Tuning an antibody against an archaeal cofactor biosynthesis domain

The surface covered by this antibody fragment had two neighbouring parts. One was a loop and strand carrying an arginine among small and acidic residues. The other was a helix with nonpolar side chains next to charged ones. Both belong to a dinitrogenase iron-molybdenum cofactor biosynthesis domain-containing protein from a Desulfurococcaceae archaeon.

The target sequence: MSIAVLTCKGSIVTSYDEAEELVVYDMDSRTVKLLLKKPSSIEVLEDLFEDQGYDFWVFITTSISEYMREVIEYMGVKVQIVRSGSLREVLEELFVL

The starting heavy and light variable domains: VH: QVQLQQPGAELVKPGASVKLSCKASGYTLKRLYMHWVKQRPGHGLEWIGEIYLYSGKTNYNEKIQKKATLTADKSSSTAFMQLSSLTSEDSAVYYCARGGGISVFLVWGAGTTVTVSS VL: DILLTQSPAILSVSPGERVSFSCRASQSVSDFLHWYQQRTNGSPRLLIKYASTLESGIPSRFSGSGSGTDFTLSINSVESEDIANYYCQQTFSAPLTFGSGTKLEIK

Predicted starting complex, target first:
Amino acid sequence: MSIAVLTCKGSIVTSYDEAEELVVYDMDSRTVKLLLKKPSSIEVLEDLFEDQGYDFWVFITTSISEYMREVIEYMGVKVQIVRSGSLREVLEELFVL
Amino acid sequence: QVQLQQPGAELVKPGASVKLSCKASGYTLKRLYMHWVKQRPGHGLEWIGEIYLYSGKTNYNEKIQKKATLTADKSSSTAFMQLSSLTSEDSAVYYCARGGGISVFLVWGAGTTVTVSS
Amino acid sequence: DILLTQSPAILSVSPGERVSFSCRASQSVSDFLHWYQQRTNGSPRLLIKYASTLESGIPSRFSGSGSGTDFTLSINSVESEDIANYYCQQTFSAPLTFGSGTKLEIK
């Protein structure tokens, strides 16, 4: 039901600009649903949020431009800034809290 | 120290149902995921599903025939797995295992050996 | 399903030798790969979590490495108590899956 999206390069959560992939993570099952190449445009990103049939809860990155943050939040998805770390470490922090 | 207590054995007839228990001790279960794993003799390990004890929410392995229904009793810190319509292929050792928020299996029960025979 | 292929099925070594267990995933599991030991008539015991993190209470002769698709569990000096089956498990994607296991035998 609740879906997080994380910006990643390899197994590391990175800034939006550095990322090569988006990890679509199911907060309920605590598993990855999709591993997607980072969209090349805002339009493709918007399609991701609209077409997947998921209730996107949060977009997680280490840094992102104010413009892109506003785009994502306009679509109803909360942006959350975290420290850089492995996918595992970032996910562990989310669930401990 | 966390421990998971399972009965050692269950003998059942084909077509019947059995309800297996897994009682946790030594910690609060409000934020615990209990997983169930099947191991047939001479075979590997197969994940059946999980239950979040706080809410009773379940996730099942959708790639295998559904035989199991997972439930929990928070007041007794006990998870249950009911197996239905038993056949000889359901004869196995069934483990419960405690998972964390991202599903590493930290503690395992000793297992319940289910034998389905006529 | 993410298939975990463990090889070889049986390892037979002398005491004191170094041994390595292979686990290969059909697609990336990041570092969400864990190793378990199961002695005869015992339940599984967690050895290594997240590819390389040694679980508390596990002897330091055990180590793990890898990420993505190729993973290795190692014992740097095998002891007789290490006779067991060893399983890898991924928790990256549902359904959670285990490898078929590698049996360690001591000559």

Every structure and binding effect here was predicted by computer, and none was measured in a lab. Binder residues carry H: for the heavy chain or L: for the light chain, numbered sequentially along each, while target residues have no prefix. Each round was compared with the working design, the best version up to that point, which at first was the starting antibody.

Round one changed H:Tyr33 to Lys in the first heavy-chain loop, CDR-H1, where the tyrosine lay against the target's Arg30. When this change was modeled, the complex was destabilized. No reliable bound arrangement emerged, so there were no new contacts to read. Lysine probably suited the spot poorly because it removed a flat ring and brought a positive charge close to another.

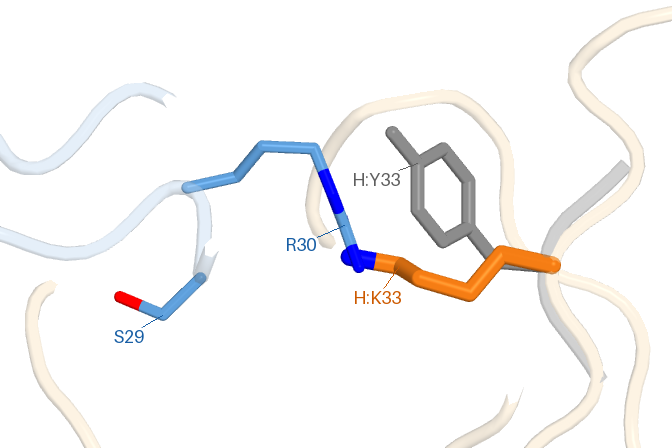
H:Tyr33 to Lys, overlaid on the starting pose near Ser29 and Arg30, with the old side chain gray, the new one orange and target residues blue. The close-ups each come from a single predicted structure, whose polar contacts are dashed; a bond that most other predictions lack is treated as absent in the text.

Round two changed the same neighbour of Arg30, H:Tyr33, to Phe. The way I saw it, this was close to a non-event for predicted binding, and the tyrosine stayed. The phenylalanine still rested on Arg30, and L:Ser93 picked up a hydrogen bond to the Val32 backbone without any clear benefit. The ring seemed to matter more than its hydroxyl.

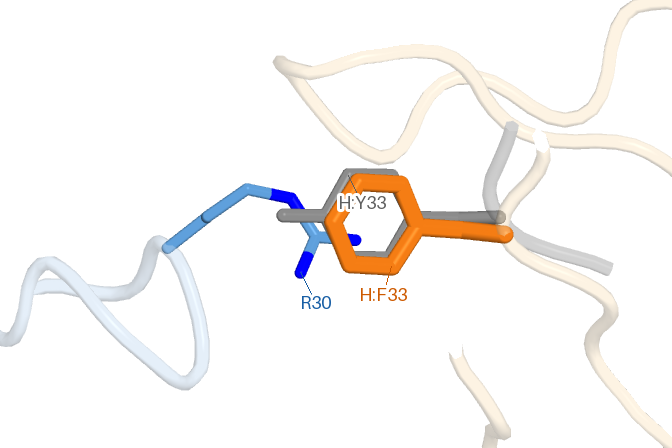
H:Tyr33 to Phe beside Arg30.

Round three changed H:Ser103 to Gly and L:Phe92 to Gly. The serine, in CDR-H3, hydrogen-bonded to Arg30. The phenylalanine, in CDR-L3, leaned on Val32 and shared a backbone-to-backbone hydrogen bond with it. With both changes made, predicted binding went down. The model could not place the variant with confidence. Glycine removes a side chain and loosens a loop, which could have hurt at either site.

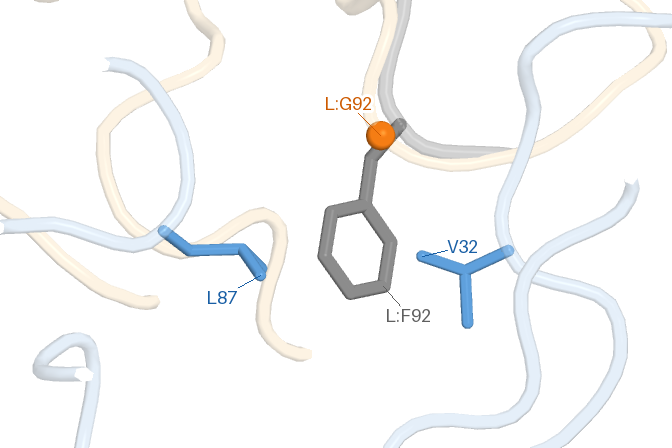
L:Phe92 to Gly, overlaid on the starting pose near Val32 and Leu87.

Round four changed H:Tyr33, the ring against Arg30, to Gln. In the model, this variant looked like a worse binder than the working design. Its position on the target was uncertain. Glutamine is uncharged, so repulsion could not be the whole story at this site. Taken with lysine and phenylalanine, it suggested that Arg30 favored an aromatic face to lie against.

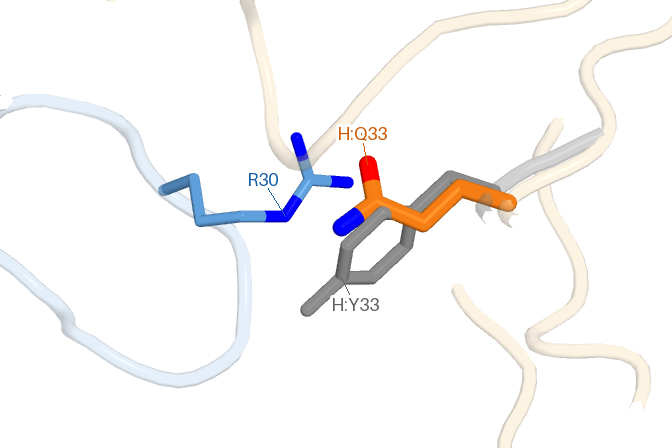
H:Tyr33 to Gln, overlaid on the starting pose near Arg30.

Round five changed L:Phe92 to Val, again replacing the residue that met Val32 through both side chain and backbone. The computed effect on binding was detrimental. No dependable complex was predicted. Valine is nonpolar too, but it is short and branches next to the backbone, so it may have lacked the reach of the ring or disturbed the backbone pairing.

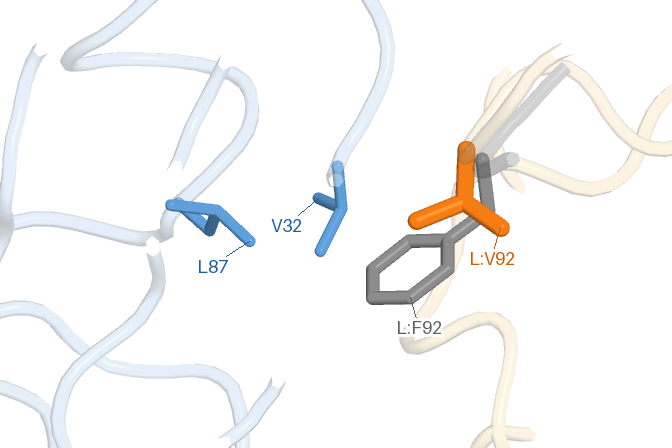
L:Phe92 to Val, overlaid on the starting pose near Val32 and Leu87.

Round six changed L:Tyr50 to Gln in CDR-L2, where the tyrosine sat against Arg88 on the target's helix. When this was modeled, the complex became less stable. The variant had no convincing docked position. As at H:Tyr33, the likely loss was a broad aromatic surface beside an arginine, something a flexible amide replaces poorly.

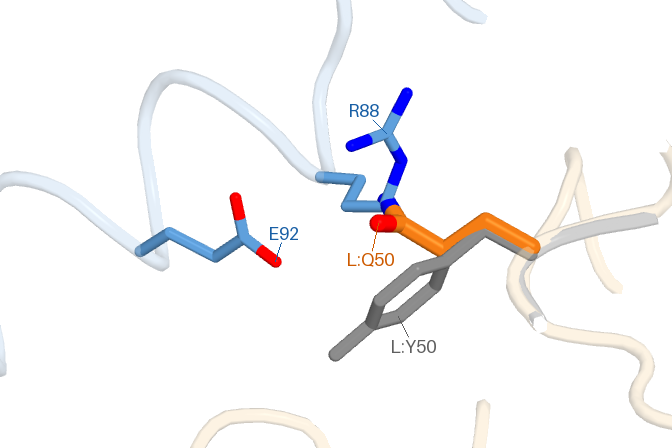
L:Tyr50 to Gln, overlaid on the starting pose near Arg88 and Glu92.

Round seven changed H:Ser103, a hydrogen-bond partner of Arg30, to Asn. As I read the prediction, this was a large gain for binding, and the variant became the working design. The asparagine kept a hydrogen bond to Arg30, nestled against it, and also bonded to the backbone of Ser29 and Arg30. Next door, H:Ile102 came into contact with Arg30 as well. An amide reaches farther than a serine hydroxyl and has separate donor and acceptor groups, which probably let it hold the arginine and the adjacent backbone together.

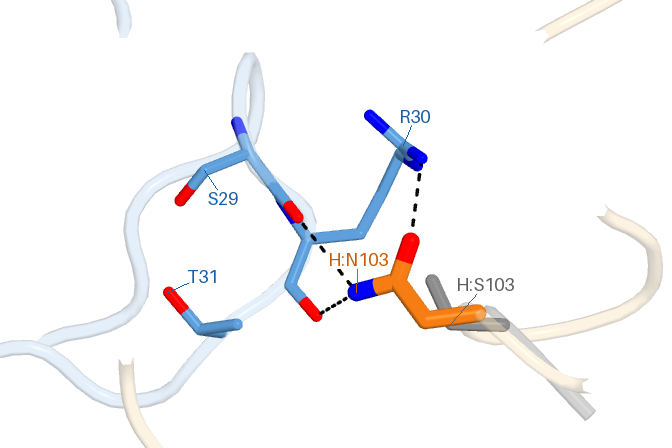
H:Ser103 to Asn beside Ser29, Arg30 and Thr31.

Round eight changed H:His35 to Arg and L:Phe32 to Ile. The histidine only grazed Arg30, while the phenylalanine, in CDR-L1, lay across Leu87 and Arg88. With this pair in the binder, predicted binding dropped sharply. The model found no trustworthy way to seat it. A bulky positive residue near Arg30 and the loss of a ring against the helix were both plausible causes, and neither was tested alone.

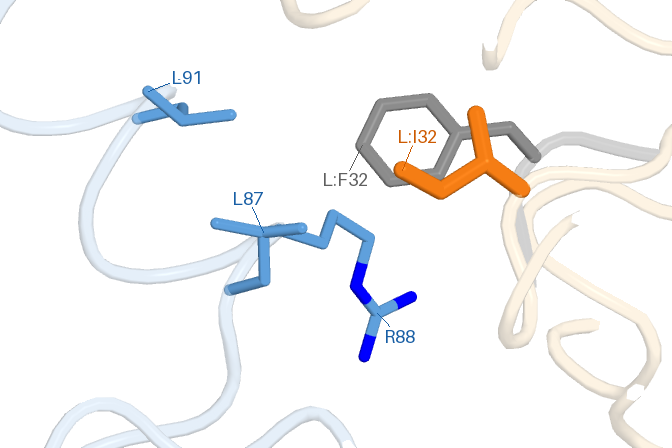
L:Phe32 to Ile near Leu87, Arg88 and Leu91.

Round nine changed H:Asn103 to Asp, at the residue that bonded to Arg30 and to the backbone of Ser29 and Arg30. This variant looked like a far worse binder than the working design in the prediction. The aspartate formed a salt bridge with Arg30, but the backbone bonds disappeared. So did the contact between H:Ile102 and Arg30, and a hydrogen bond from L:Tyr50 to Glu92. Aspartate has nearly the shape of asparagine but cannot donate a hydrogen bond to a backbone carbonyl. Since Arg30 already had an acidic partner in H:Glu50, another charge apparently offered less than the amide had.

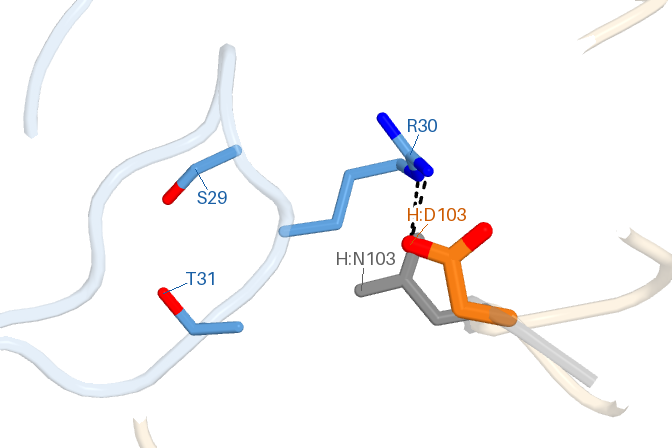
H:Asn103 to Asp beside Ser29, Arg30 and Thr31.

Round ten changed H:Ile102 to Leu in CDR-H3, where the isoleucine touched Arg30, Leu91 and Glu92. The predicted effect on binding was favorable, and the change was carried forward. Leucine kept Leu91 and Glu92, gave up Arg30 and reached Phe95. The backbone of H:Gly101 gained a hydrogen bond to Arg30, although L:Tyr50 lost its bond to Glu92. Leucine is the same size as isoleucine but branches farther out, which may have fitted the helix better and let the loop settle.

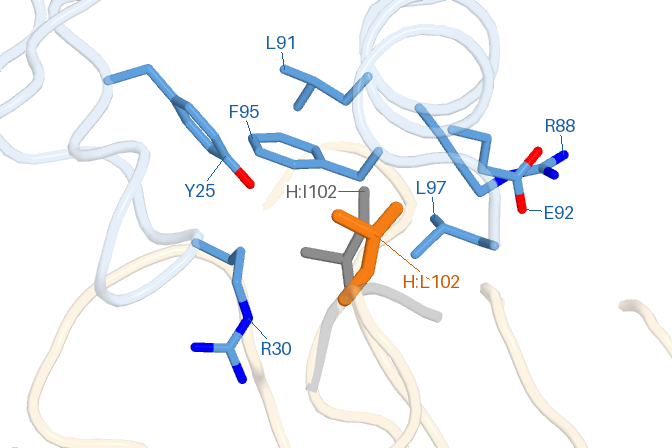
H:Ile102 to Leu among Tyr25, Arg30, Arg88, Leu91, Glu92, Phe95 and Leu97.

Round eleven changed L:Phe92 to His. By then the phenylalanine touched Leu35 as well as Val32, with its backbone still bonded to Val32. When histidine was modeled there, the complex was destabilized. The backbone bond and the Val32 contact survived, but the Leu35 contact did not. Alongside the valine result, this suggested that the site needed a side chain that was both large and nonpolar.

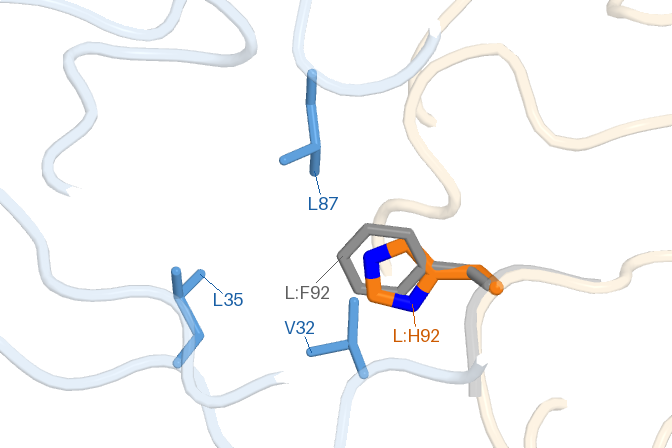
L:Phe92 to His near Val32, Leu35 and Leu87.

Round twelve changed H:Tyr33 to Phe and L:Leu96 to Phe. The tyrosine rested on Arg30, and the leucine, in CDR-L3, just brushed Thr31. To my eye, the pair was a large loss for predicted binding. H:Phe33 stayed on Arg30, L:Phe96 pressed against Thr31, and H:Arg31 gained a hydrogen bond to the Phe95 backbone, while H:Asn59 lost touch with Ser29. The heavy-chain change had been roughly neutral in round two, so I suspected crowding by the larger L:Phe96. That earlier test used a different background, however, and the light-chain change was never made alone.

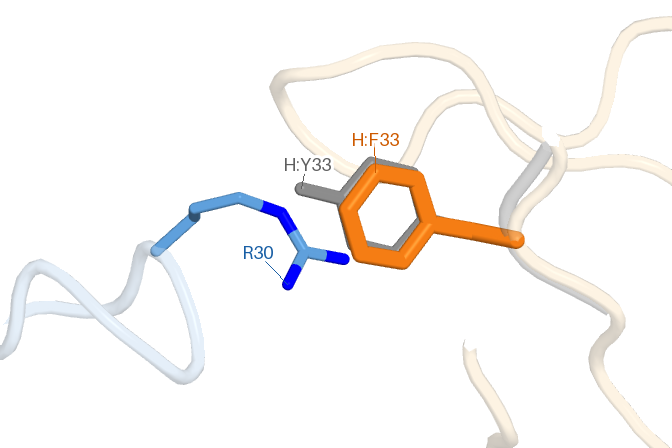
H:Tyr33 to Phe beside Arg30.

Round thirteen changed H:Asn59 to Lys in CDR-H2, where the asparagine sat against Ser29. Making this change sent predicted binding down steeply. The lysine only skimmed Asp26, Asp28 and Ser29, forming no salt bridge with either acid. A compact contact seemed to have been traded for a long, poorly anchored charge, though the contacts did not fully explain so large a loss.

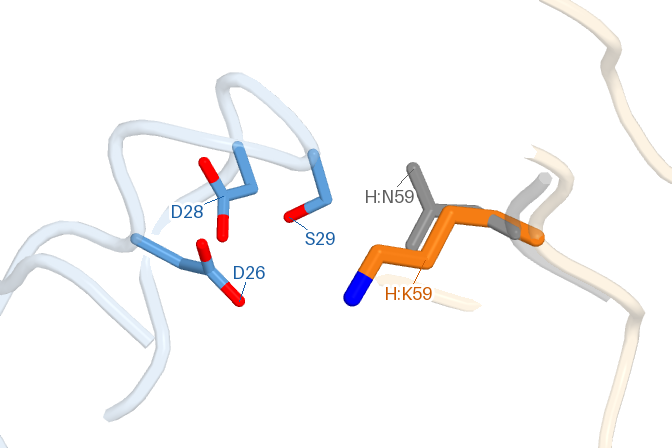
H:Asn59 to Lys near Asp26, Asp28 and Ser29.

Round fourteen changed H:Gly101 to Ser and L:Ser30 to Asp. The glycine bonded to Arg30 through its backbone, and the serine, in CDR-L1, hydrogen-bonded to Ser11. The modeled variant looked like a better binder than the working design and took its place. H:Ser101 kept the backbone bond and added contact with Phe95, while L:Asp30 touched Ser11 without the hydrogen bond. A small side chain may have filled space and steadied CDR-H3, and the added acid may have suited a loop facing Arg88. The credit could not be divided between them.

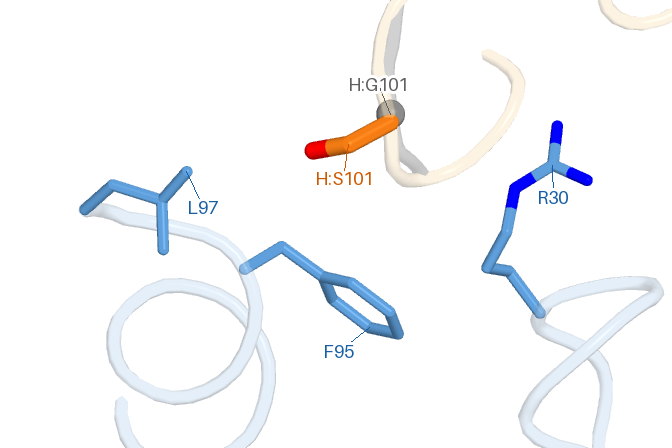
H:Gly101 to Ser near Arg30, Phe95 and Leu97.

Round fifteen changed H:Leu102 to Ala, at the residue lying against Leu91, Glu92 and Phe95. The predicted effect on binding was strongly detrimental. Alanine lost those helix contacts and made only a glancing one with Leu97, and a new contact between L:Phe92 and Leu87 did not compensate. A methyl group was probably too small to cover the nonpolar patch that isoleucine and leucine had occupied.

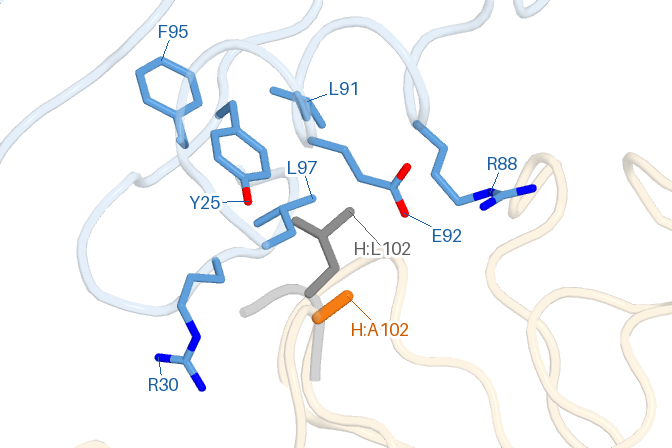
H:Leu102 to Ala among Tyr25, Arg30, Arg88, Leu91, Glu92, Phe95 and Leu97.

The best design overall came from round fourteen. It carried H:Gly101 to Ser, H:Ile102 to Leu, H:Ser103 to Asn and L:Ser30 to Asp, and it was predicted to bind far better than the starting antibody, with a confidently modeled interface.

Its sequence: VH: QVQLQQPGAELVKPGASVKLSCKASGYTLKRLYMHWVKQRPGHGLEWIGEIYLYSGKTNYNEKIQKKATLTADKSSSTAFMQLSSLTSEDSAVYYCARGGSLNVFLVWGAGTTVTVSS VL: DILLTQSPAILSVSPGERVSFSCRASQSVDDFLHWYQQRTNGSPRLLIKYASTLESGIPSRFSGSGSGTDFTLSINSVESEDIANYYCQQTFSAPLTFGSGTKLEIK

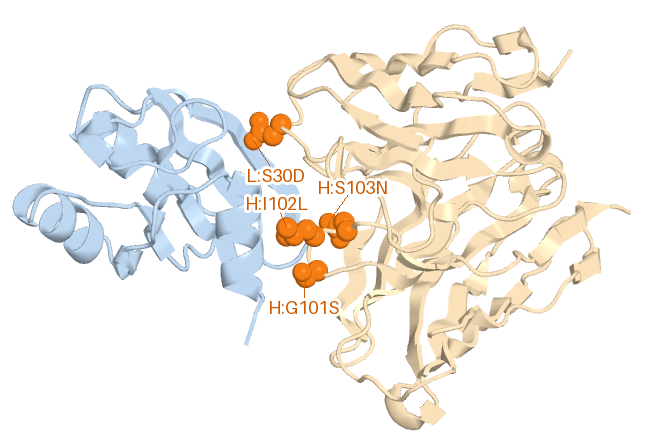
The whole final complex, with the target pale blue, the binder pale orange and the side chains that differ from the start shown as orange spheres.

The predictions favored a binder that surrounded Arg30 with complementary chemistry: an aromatic ring at H:33, a neutral amide at H:103 that also reached the target's backbone, and a backbone hydrogen bond from H:101. On the helix, they favored leucine at H:102 against Leu91 and Phe95, and tyrosine at L:50 against Arg88. The strand was best served by phenylalanine at L:92, covering Val32 and Leu35, and Ser29 by the compact asparagine at H:59. L:Phe32 also lay on the helix, and salt bridges joined H:Glu50 to Arg30, H:Lys57 to Asp28 and L:Asp31 to Arg88, though none of these residues was tested alone.

The predictions argued against swapping the interface rings for flexible polar side chains, shrinking the nonpolar residues at H:102 and L:92, and adding charge at H:33, H:59 or H:103. Even beside an opposite charge, they preferred a neutral side chain that fitted the surface closely.